The target was elongation factor Tu from Moraxella lacunata.

Target sequence: MYINKLSSYQYLKPVKITWHQNLLADIKIKSNNHHILYSQYNTEMTTWSLVYYFDKTPNYQSVISYGKVMFLMPNAPHELLKSGMIFKFINAGRVYGICEILDKQ

Starting nanobody, numbered sequentially along the chain: DVQLVESGGGLVQAGGSLRVSCAASGRTSSIYIMGWFRQAPGKEREFVAAIILLNGRTYYADSVKGRFTISRDSAKNTVYLQMNSLKPEDTAVYYCAANDGLFGIFVGDKNDYNYWGQGTQVTVSS

Folding the sequences together gives this model.
């Protein structure tokens, strides 16, 4: 939770998320902080956490959200979050949508 | 296991049109992105187009933008590539590819796709 924001600024990447329509209600129910969400990123060797900071808080009617994303841990493979990368938004083993890393800050 | 089967290749004159299709079968519930690559003789397999099955978002190589359209039939896990204004340089074997989404992907990177079809030949005569 208290991951150093100052040490992590350089890793934030702009992101677009396209949500599964009905699953946003589940995110709202399962999250106490609607404008900051977490997801999992699985590799062959380990599972990493991603943290998202939304421009506008997602709700059950949201189809697309924009914001910033980074890996939570300083030692994570931050270089993977490059413009053009597409990955699933996974929380508690469930897919809620698709993330796209954008070019612009 | 997932199998991809392409169809629709053939011979067409420059300026003409052709539509190829790719049907996915087997354990298809895990597939979330499908795409087309092509390989001309003596060249590396290159990206053509891709579509995200969840939301229909499409991606194109610059060399085909405005001429080729990728689309899907979500009910059957089938994707189509409509190729218009064909040029001799479009001559290649066209391969269908898919990714099951365990890891993040760059849609233009052939190494990020883990299922491949056998290919269909498209020949554009001048």
């Amino acid at each position: 939770m208290y991951i150093n924001k100052l040490s992590s600024y350089q890793y934030l990447k702009p992101v677009k998320i396209t949500w599964h329509q009905n699953l946003l209600a589940d995110i709202k129910i399962k999250s106490n902080n609607h404008h900051i969400l977490y997801s999992q990123y699985n590799t062959e060797m380990t599972t990493w956490s991603l943290v998202y900071y939304f421009d506008k808080t997602p709700n059950y009617q949201s189809v697309i959200s924009y914001g910033k994303v980074m890996f939570l841990m300083p030692n994570a493979p931050h270089e993977l979050l490059k413009s053009g990368m597409i990955f699933k938004f996974i929380n508690a083993g469930r897919v809620y949508g698709i993330c796209e890393i954008l070019d612009k800050q | 296991d997932v199998q991809l089967v392409e169809s629709g290749g053939g011979l067409v004159q420059a300026g003409g049109s052709l539509r190829v299709s790719c049907a996915a079968s087997g354990r298809t519930s895990s597939i979330y992105i499908m795409g087309w690559f092509r390989q001309a003789p003596g060249k590396e397999r290159e990206f053509v187009a891709a579509i995200i099955l969840l939301n229909g978002r499409t991606y194109y190589a610059d060399s085909v933008k405005g001429r080729f359209t990728i689309s899907r039939d979500s009910a059957k896990n089938t994707v189509y590539l409509q190729m218009n204004s064909l040029k001799p340089e479009d001559t290649a074997v066209y391969y269908c590819a898919a990714n099951d989404g365990l890891f993040g992907i760059f849609v233009g990177d052939k190494n990020d796709y883990n299922y491949w079809g056998q290919g269909t030949q498209v020949t554009v005569s001048s």

All structures and binding effects below were evaluated by computation, not measured.

## Mutant 1

Asn55 to Tyr in CDR2, with Ile105 to Pro in CDR3, ranked far worse than the starting nanobody, which remained the reference. The mutant could not be placed reliably. Asn55 had hydrogen-bonded to target Thr18, and Ile105 had paired backbones with target Ile86. Proline lacks an amide hydrogen, which may have disrupted that pairing.

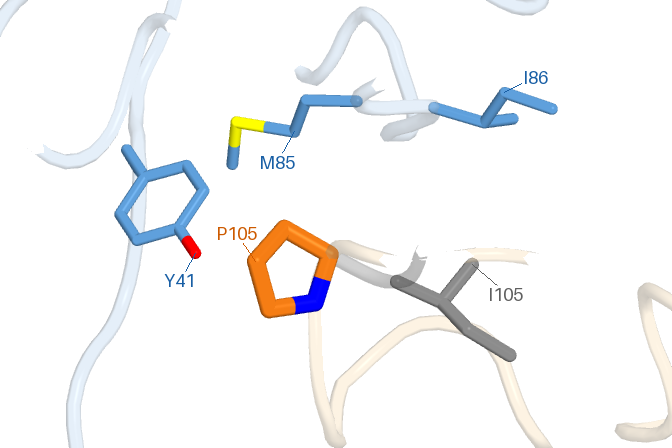
Ile105 to Pro, overlaid on the earlier pose near target Tyr41, Met85 and Ile86, with the old side chain gray, the new orange and the target blue. The close-ups each come from a single predicted structure, whose polar contacts are dashed; the text counts only contacts that most of the models share.

## Mutant 2

Leu54 to Lys and Asp100 to Ile scored far below the reference, with no dependable pose. Leu54 in CDR2 had rested against target His20, Gly97 and Ile98, a patch that might poorly accommodate a charge. Asp100 in CDR3 had made a backbone hydrogen bond to target Lys88.

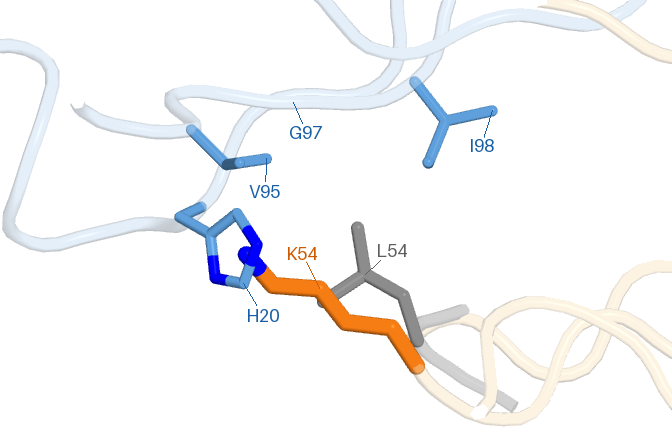
Leu54 to Lys, overlaid on the earlier pose near target His20, Gly97 and Ile98.

## Mutant 3

Ile52 to Ala with Asn55 to Phe, both in CDR2, was expected to hurt binding. The pose was uncertain, but alanine would cover less of target Ile86 and Ile98, and phenylalanine could not supply the side-chain hydrogen bond to Thr18.

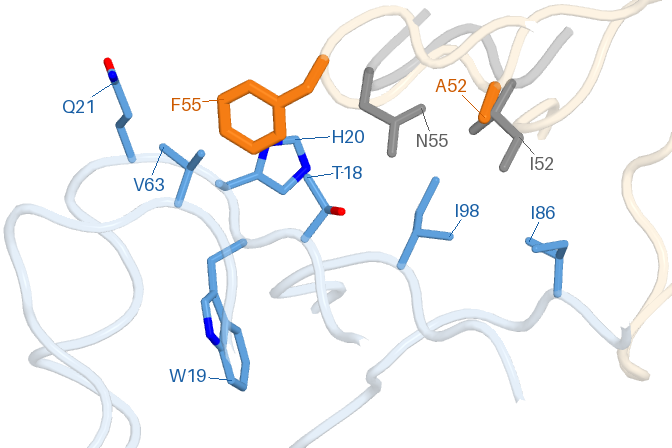
Ile52 to Ala and Asn55 to Phe, with target Thr18, Ile86 and Ile98.

## Mutant 4

Phe103 to Ala and Val107 to Asp, in CDR3, ranked worse and left the pose unresolved. Phe103 had lain against target Thr43 and Glu44, while Val107 had grazed Ile86. Lost packing or a charge beside that nonpolar residue could have been responsible.

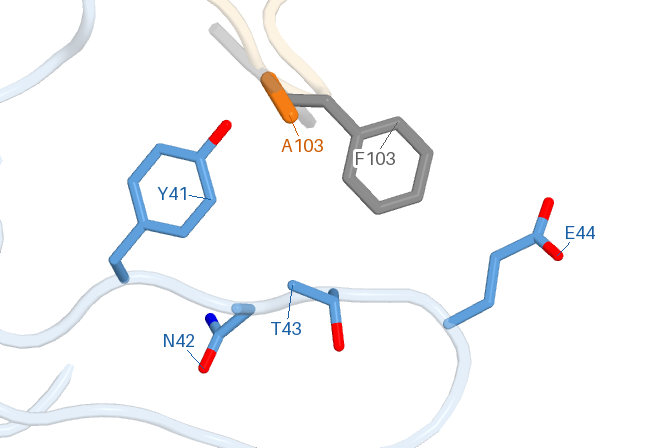
Phe103 to Ala, overlaid on the earlier pose near target Thr43 and Glu44.

## Mutant 5

Ser30 to Asp in CDR1, with Phe103 to Met, was predicted to bind better and became the reference. The contacts did not explain the gain. Methionine only brushed target Tyr41, Asn42 and Glu44, and Asp30 stayed at the fringe of Lys88, although their opposite charges may have helped.

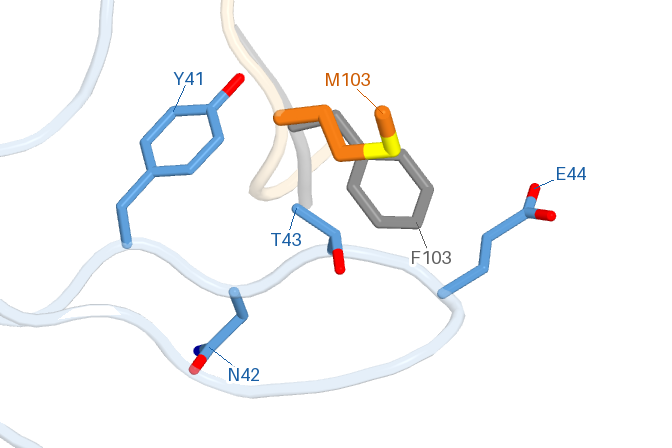
Phe103 to Met, with target Tyr41, Asn42, Thr43 and Glu44.

## Mutant 6

Tyr32 to Gln, Leu102 to Pro and Phe106 to Ser together scored below the reference. Gln32 in CDR1 kept target Lys88 but lost Ile98. In CDR3, Pro102 made no lasting contact, and Ser106 gave up the ring's packing on target Lys82, Gly84 and Met85. New hydrogen bonds elsewhere apparently did not compensate.

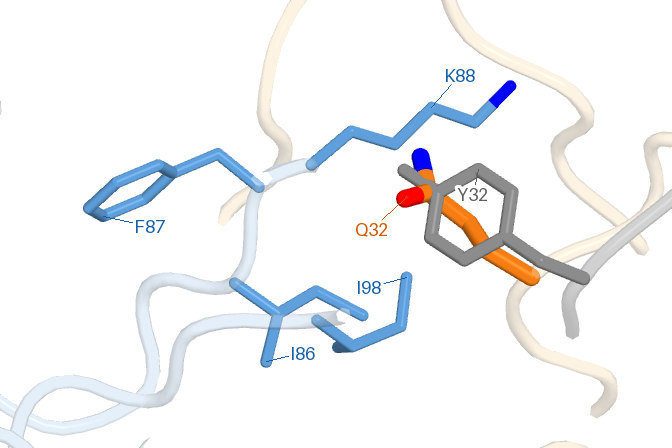
Tyr32 to Gln, with target Lys88 and Ile98.

## Mutant 7

With Gly104 to Thr and Val107 to Trp, the nanobody ranked far worse and had no trustworthy pose. Gly104 in CDR3 had hydrogen-bonded through its backbone to target Tyr41, a close approach that might leave no room for a side chain. Tryptophan could also have crowded target Ile86.

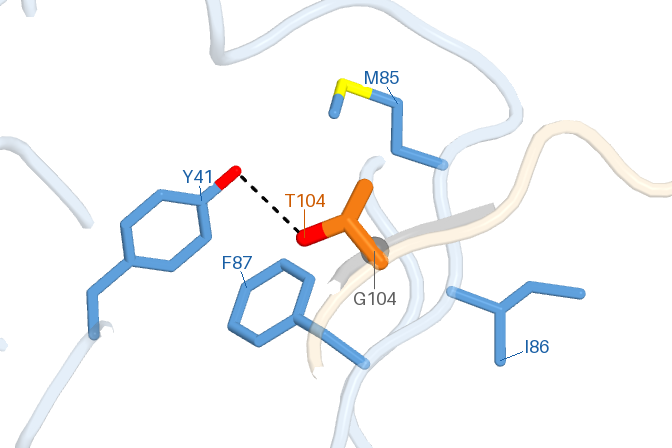
Gly104 to Thr, with target Tyr41, Met85 and Ile86.

## Mutant 8

Arg57 to Phe and Phe106 to Tyr were expected to hurt binding greatly. Phe57 in CDR2 touched target Thr18 but forfeited the salt bridge to Glu100. Tyr106 kept its packing and added a hydrogen bond to the backbone of target Leu80, making the salt bridge the likelier loss.

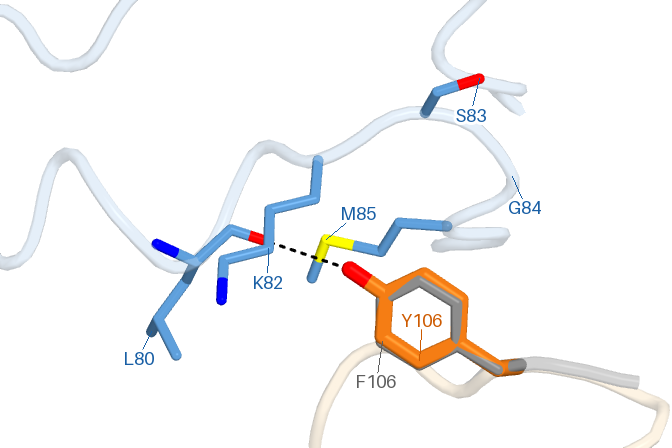
Phe106 to Tyr, with target Leu80, Lys82, Gly84 and Met85.

## Mutant 9

Ile52 to Trp, Leu54 to Met and Tyr59 to Gly, all in CDR2, scored far below the reference. No reliable pose emerged. The substitutions reshaped both side chains lying against target Ile98 and removed the hydroxyl bonded to Glu100, so their effects could not be separated.

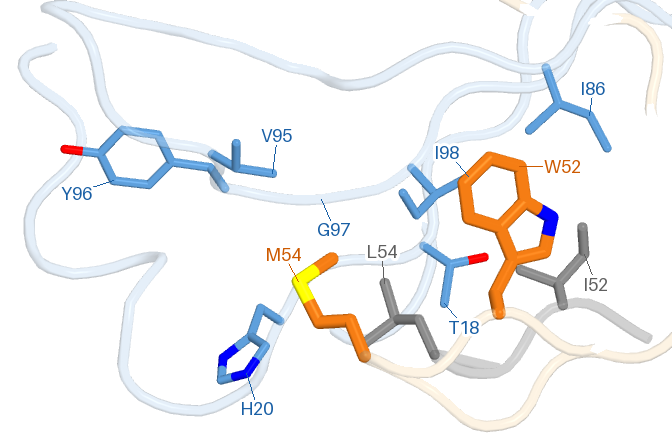
Ile52 to Trp and Leu54 to Met, with target His20, Ile86 and Ile98.

## Mutant 10

Tyr32 to Thr, Gly101 to Thr and Ile105 to Val ranked better, and all were carried forward. Thr32 kept target Ile98 but left Lys88, against which the nanobody's Leu102 now packed. Thr101 in CDR3 lost glycine's backbone bond to Lys88. Val105 preserved the backbone pairing with target Ile86 and packed against it. Compact, branched side chains may have fitted these strands more closely.

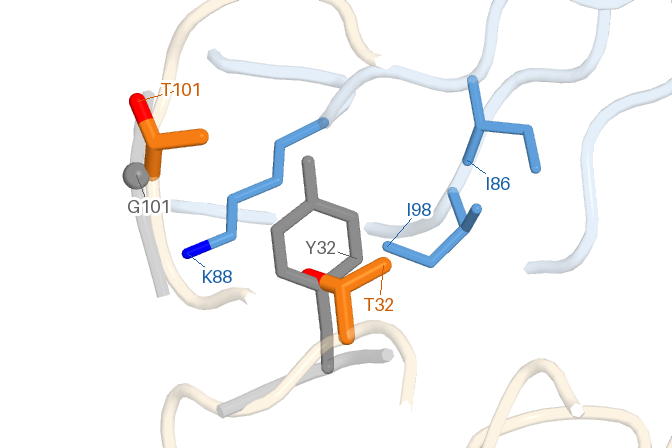
Tyr32 to Thr and Gly101 to Thr, with target Ile86, Lys88 and Ile98.

## Mutant 11

Leu102 to Phe with Val107 to Pro scored above the reference and replaced it. Phe102 lay on target Lys88 and Ile90 as leucine had, offering a broader nonpolar face. Pro107 packed against target Ile86, which valine had only skimmed, and Thr101 gained a backbone bond to Lys88. Proline may also have steadied CDR3.

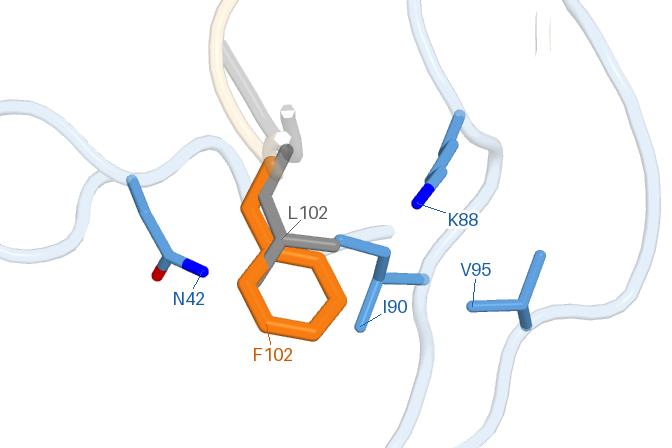
Leu102 to Phe, with target Asn42, Lys88, Ile90 and Val95.

## Mutant 12

Leu54 to Phe and Tyr59 to Ile were predicted to bind far worse. Phe54 added target Trp19 to leucine's contacts, but Ile59 lost both the packing on Ile86 and the hydrogen bond to Glu100. The nanobody's Asn55 also let go of Glu100, suggesting a weakened polar network.

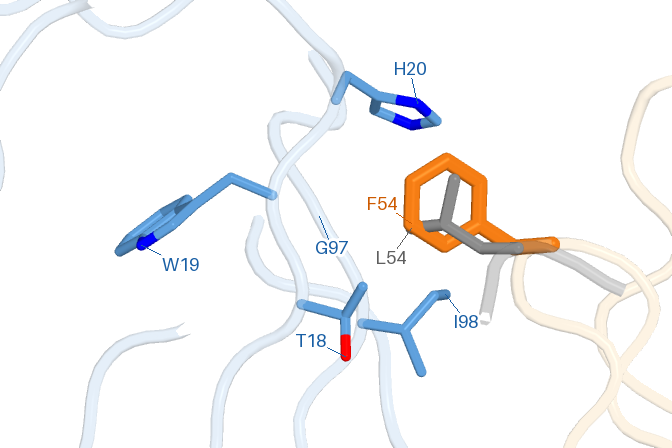
Leu54 to Phe, with target Thr18, Trp19, His20 and Ile98.

## Mutant 13

Thr32 to Ile plus Phe102 to Tyr ranked worse. Ile32 reached target Lys88 as well as Ile98, and Tyr102 kept the ring's contacts. The nanobody's Thr101, however, lost its backbone bond to Lys88, perhaps because larger neighbours displaced it.

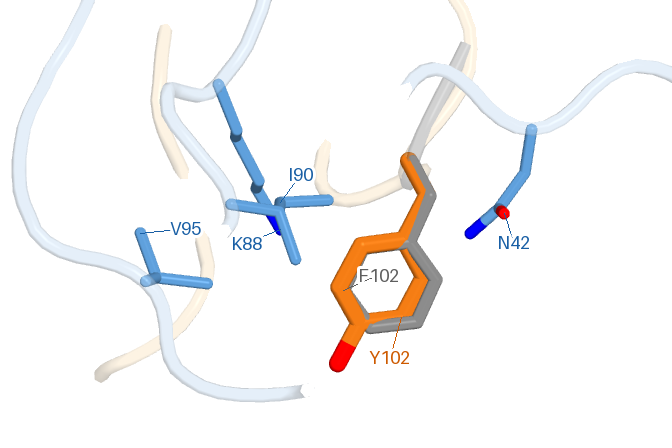
Phe102 to Tyr, with target Asn42, Lys88, Ile90 and Val95.

## Mutant 14

Leu54 to Ser and Pro107 to Tyr scored far below the reference. Serine lost target His20 and scarcely reached Thr18 and Ile98, probably leaving that patch underfilled. Tyr107 covered target Gly84 and Ile86, but hydrogen bonds from the nanobody's Asn55 to Glu100 and Asp100 to Lys88 disappeared.

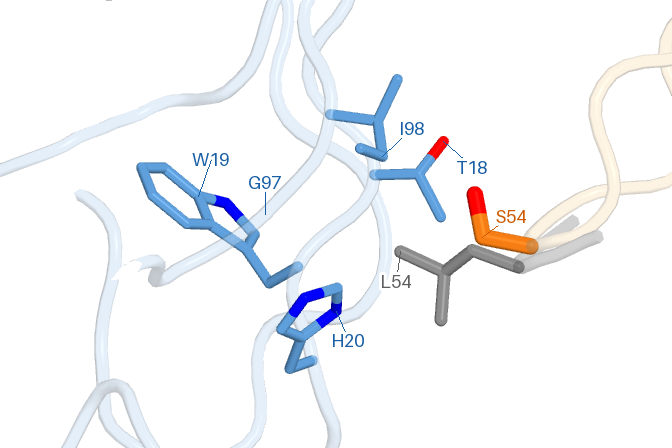
Leu54 to Ser, with target Thr18, His20 and Ile98.

## Mutant 15

Ile52 to Val, Leu54 to Lys and Gly104 to Leu ranked far worse, without a credible pose. Charge at 54 and a side chain at 104 had each appeared in earlier low-ranking mutants. Either could have disturbed the fit, near target Ile98 or Tyr41 respectively.

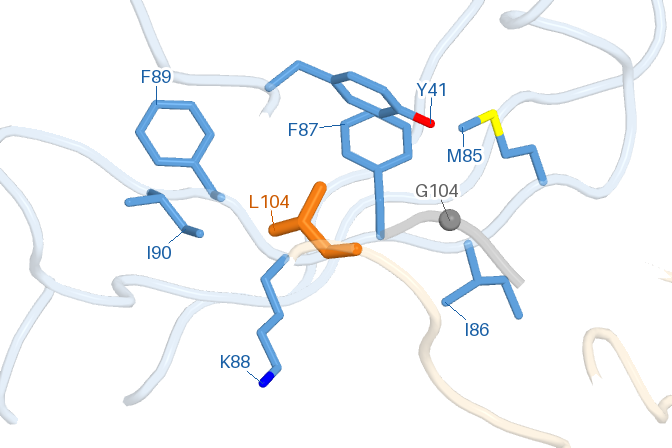
Gly104 to Leu, with target Tyr41, Ile86, Lys88 and Ile90.

## Mutant 16

Leu54 to Glu with Tyr59 to Phe was expected to hurt binding severely. Glu54 hydrogen-bonded to target His20 but abandoned Thr18 and Ile98. Phe59 still covered target Ile86 but had no hydroxyl for Glu100, and the nanobody's Asn55 lost that partner too. One new polar contact apparently could not offset these losses.

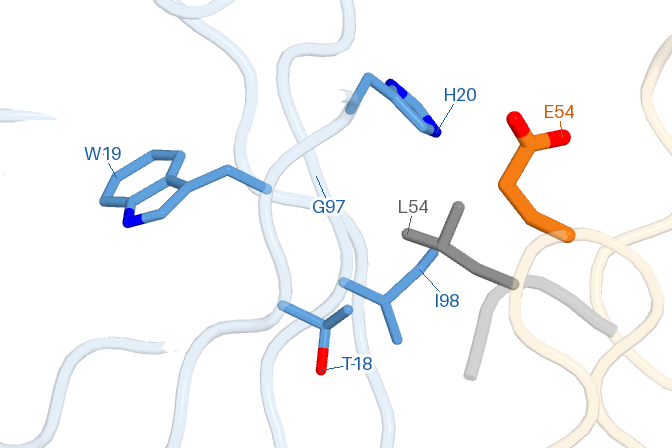
Leu54 to Glu, with target Thr18, His20 and Ile98.

## Mutant 17

Phe102 to Thr and Phe106 to Gly scored about level with the reference, which was retained. Thr102 kept target Ile90 and traded Lys88 packing for a hydrogen bond to Asn42. Gly106 lost nearly all contact, and Gly104 lost its bond to target Tyr41. New packing of the nanobody's Met103 on Asn42 and Thr43 may have compensated.

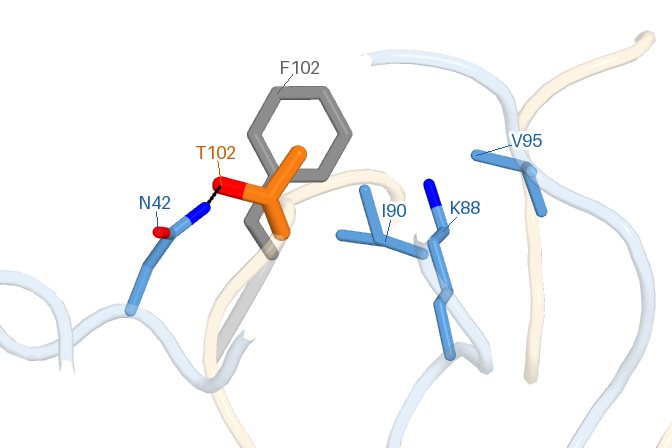
Phe102 to Thr, with target Asn42, Lys88 and Ile90.

## Mutant 18

Arg57 to Leu, Asp100 to Glu and Val105 to Ile were predicted to bind far worse. Leu57 exchanged the salt bridge to target Glu100 for packing on Thr18 and Ile98. The nanobody's new glutamate made no steady contact, and both it and Asp30 lost backbone bonds to target Lys88. Ile105 kept valine's contacts, so it seemed the least likely cause.

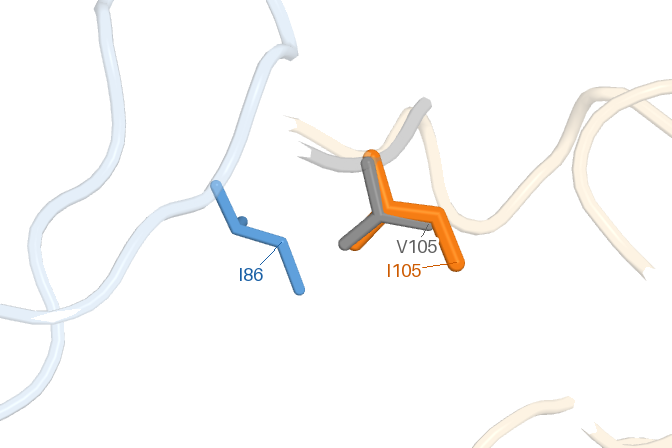
Val105 to Ile, with target Ile86.

## Final design and target preferences

Mutant 11 was the best overall and ranked far better than the start, with a moderately confident predicted interface. It carried Asp30, Thr32, Thr101, Phe102, Met103, Val105 and Pro107.

Final sequence: DVQLVESGGGLVQAGGSLRVSCAASGRTSDITIMGWFRQAPGKEREFVAAIILLNGRTYYADSVKGRFTISRDSAKNTVYLQMNSLKPEDTAVYYCAANDTFMGVFPGDKNDYNYWGQGTQVTVSS

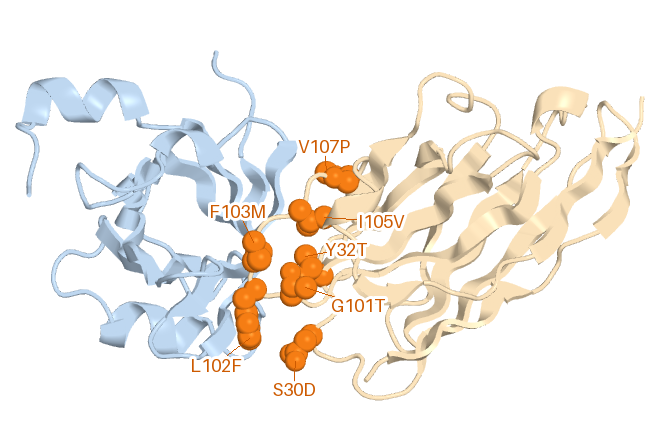
The final complex, with the target pale blue, the nanobody pale orange and substituted side chains as orange spheres.

Since substitutions always came in groups, preferences at single positions remained inferences. In CDR3, the predictions favored backbone hydrogen bonds: from Val105 to target Ile86, Gly104 to Tyr41, and Asp100 and Thr101 to Lys88, which Asp30 in CDR1 also reached. Around these, they favored Pro107 against target Ile86, Phe102 over Lys88 and Ile90, and a small Thr32 against Ile98. The rings at 102 and 106 could be removed together with little predicted change.

In CDR2, the predictions favored aliphatic Ile52 against target Ile86 and Leu54 against Thr18, His20 and Ile98, with Asn55, Arg57 and Tyr59 supplying hydrogen bonds and a positive charge to target Glu100. Every mutant that altered CDR2 ranked lower. The predictions thus argued against replacing Leu54 or trading those polar groups for nonpolar ones, and also against a side chain at 104, proline at 105, and aspartate or a large aromatic at 107.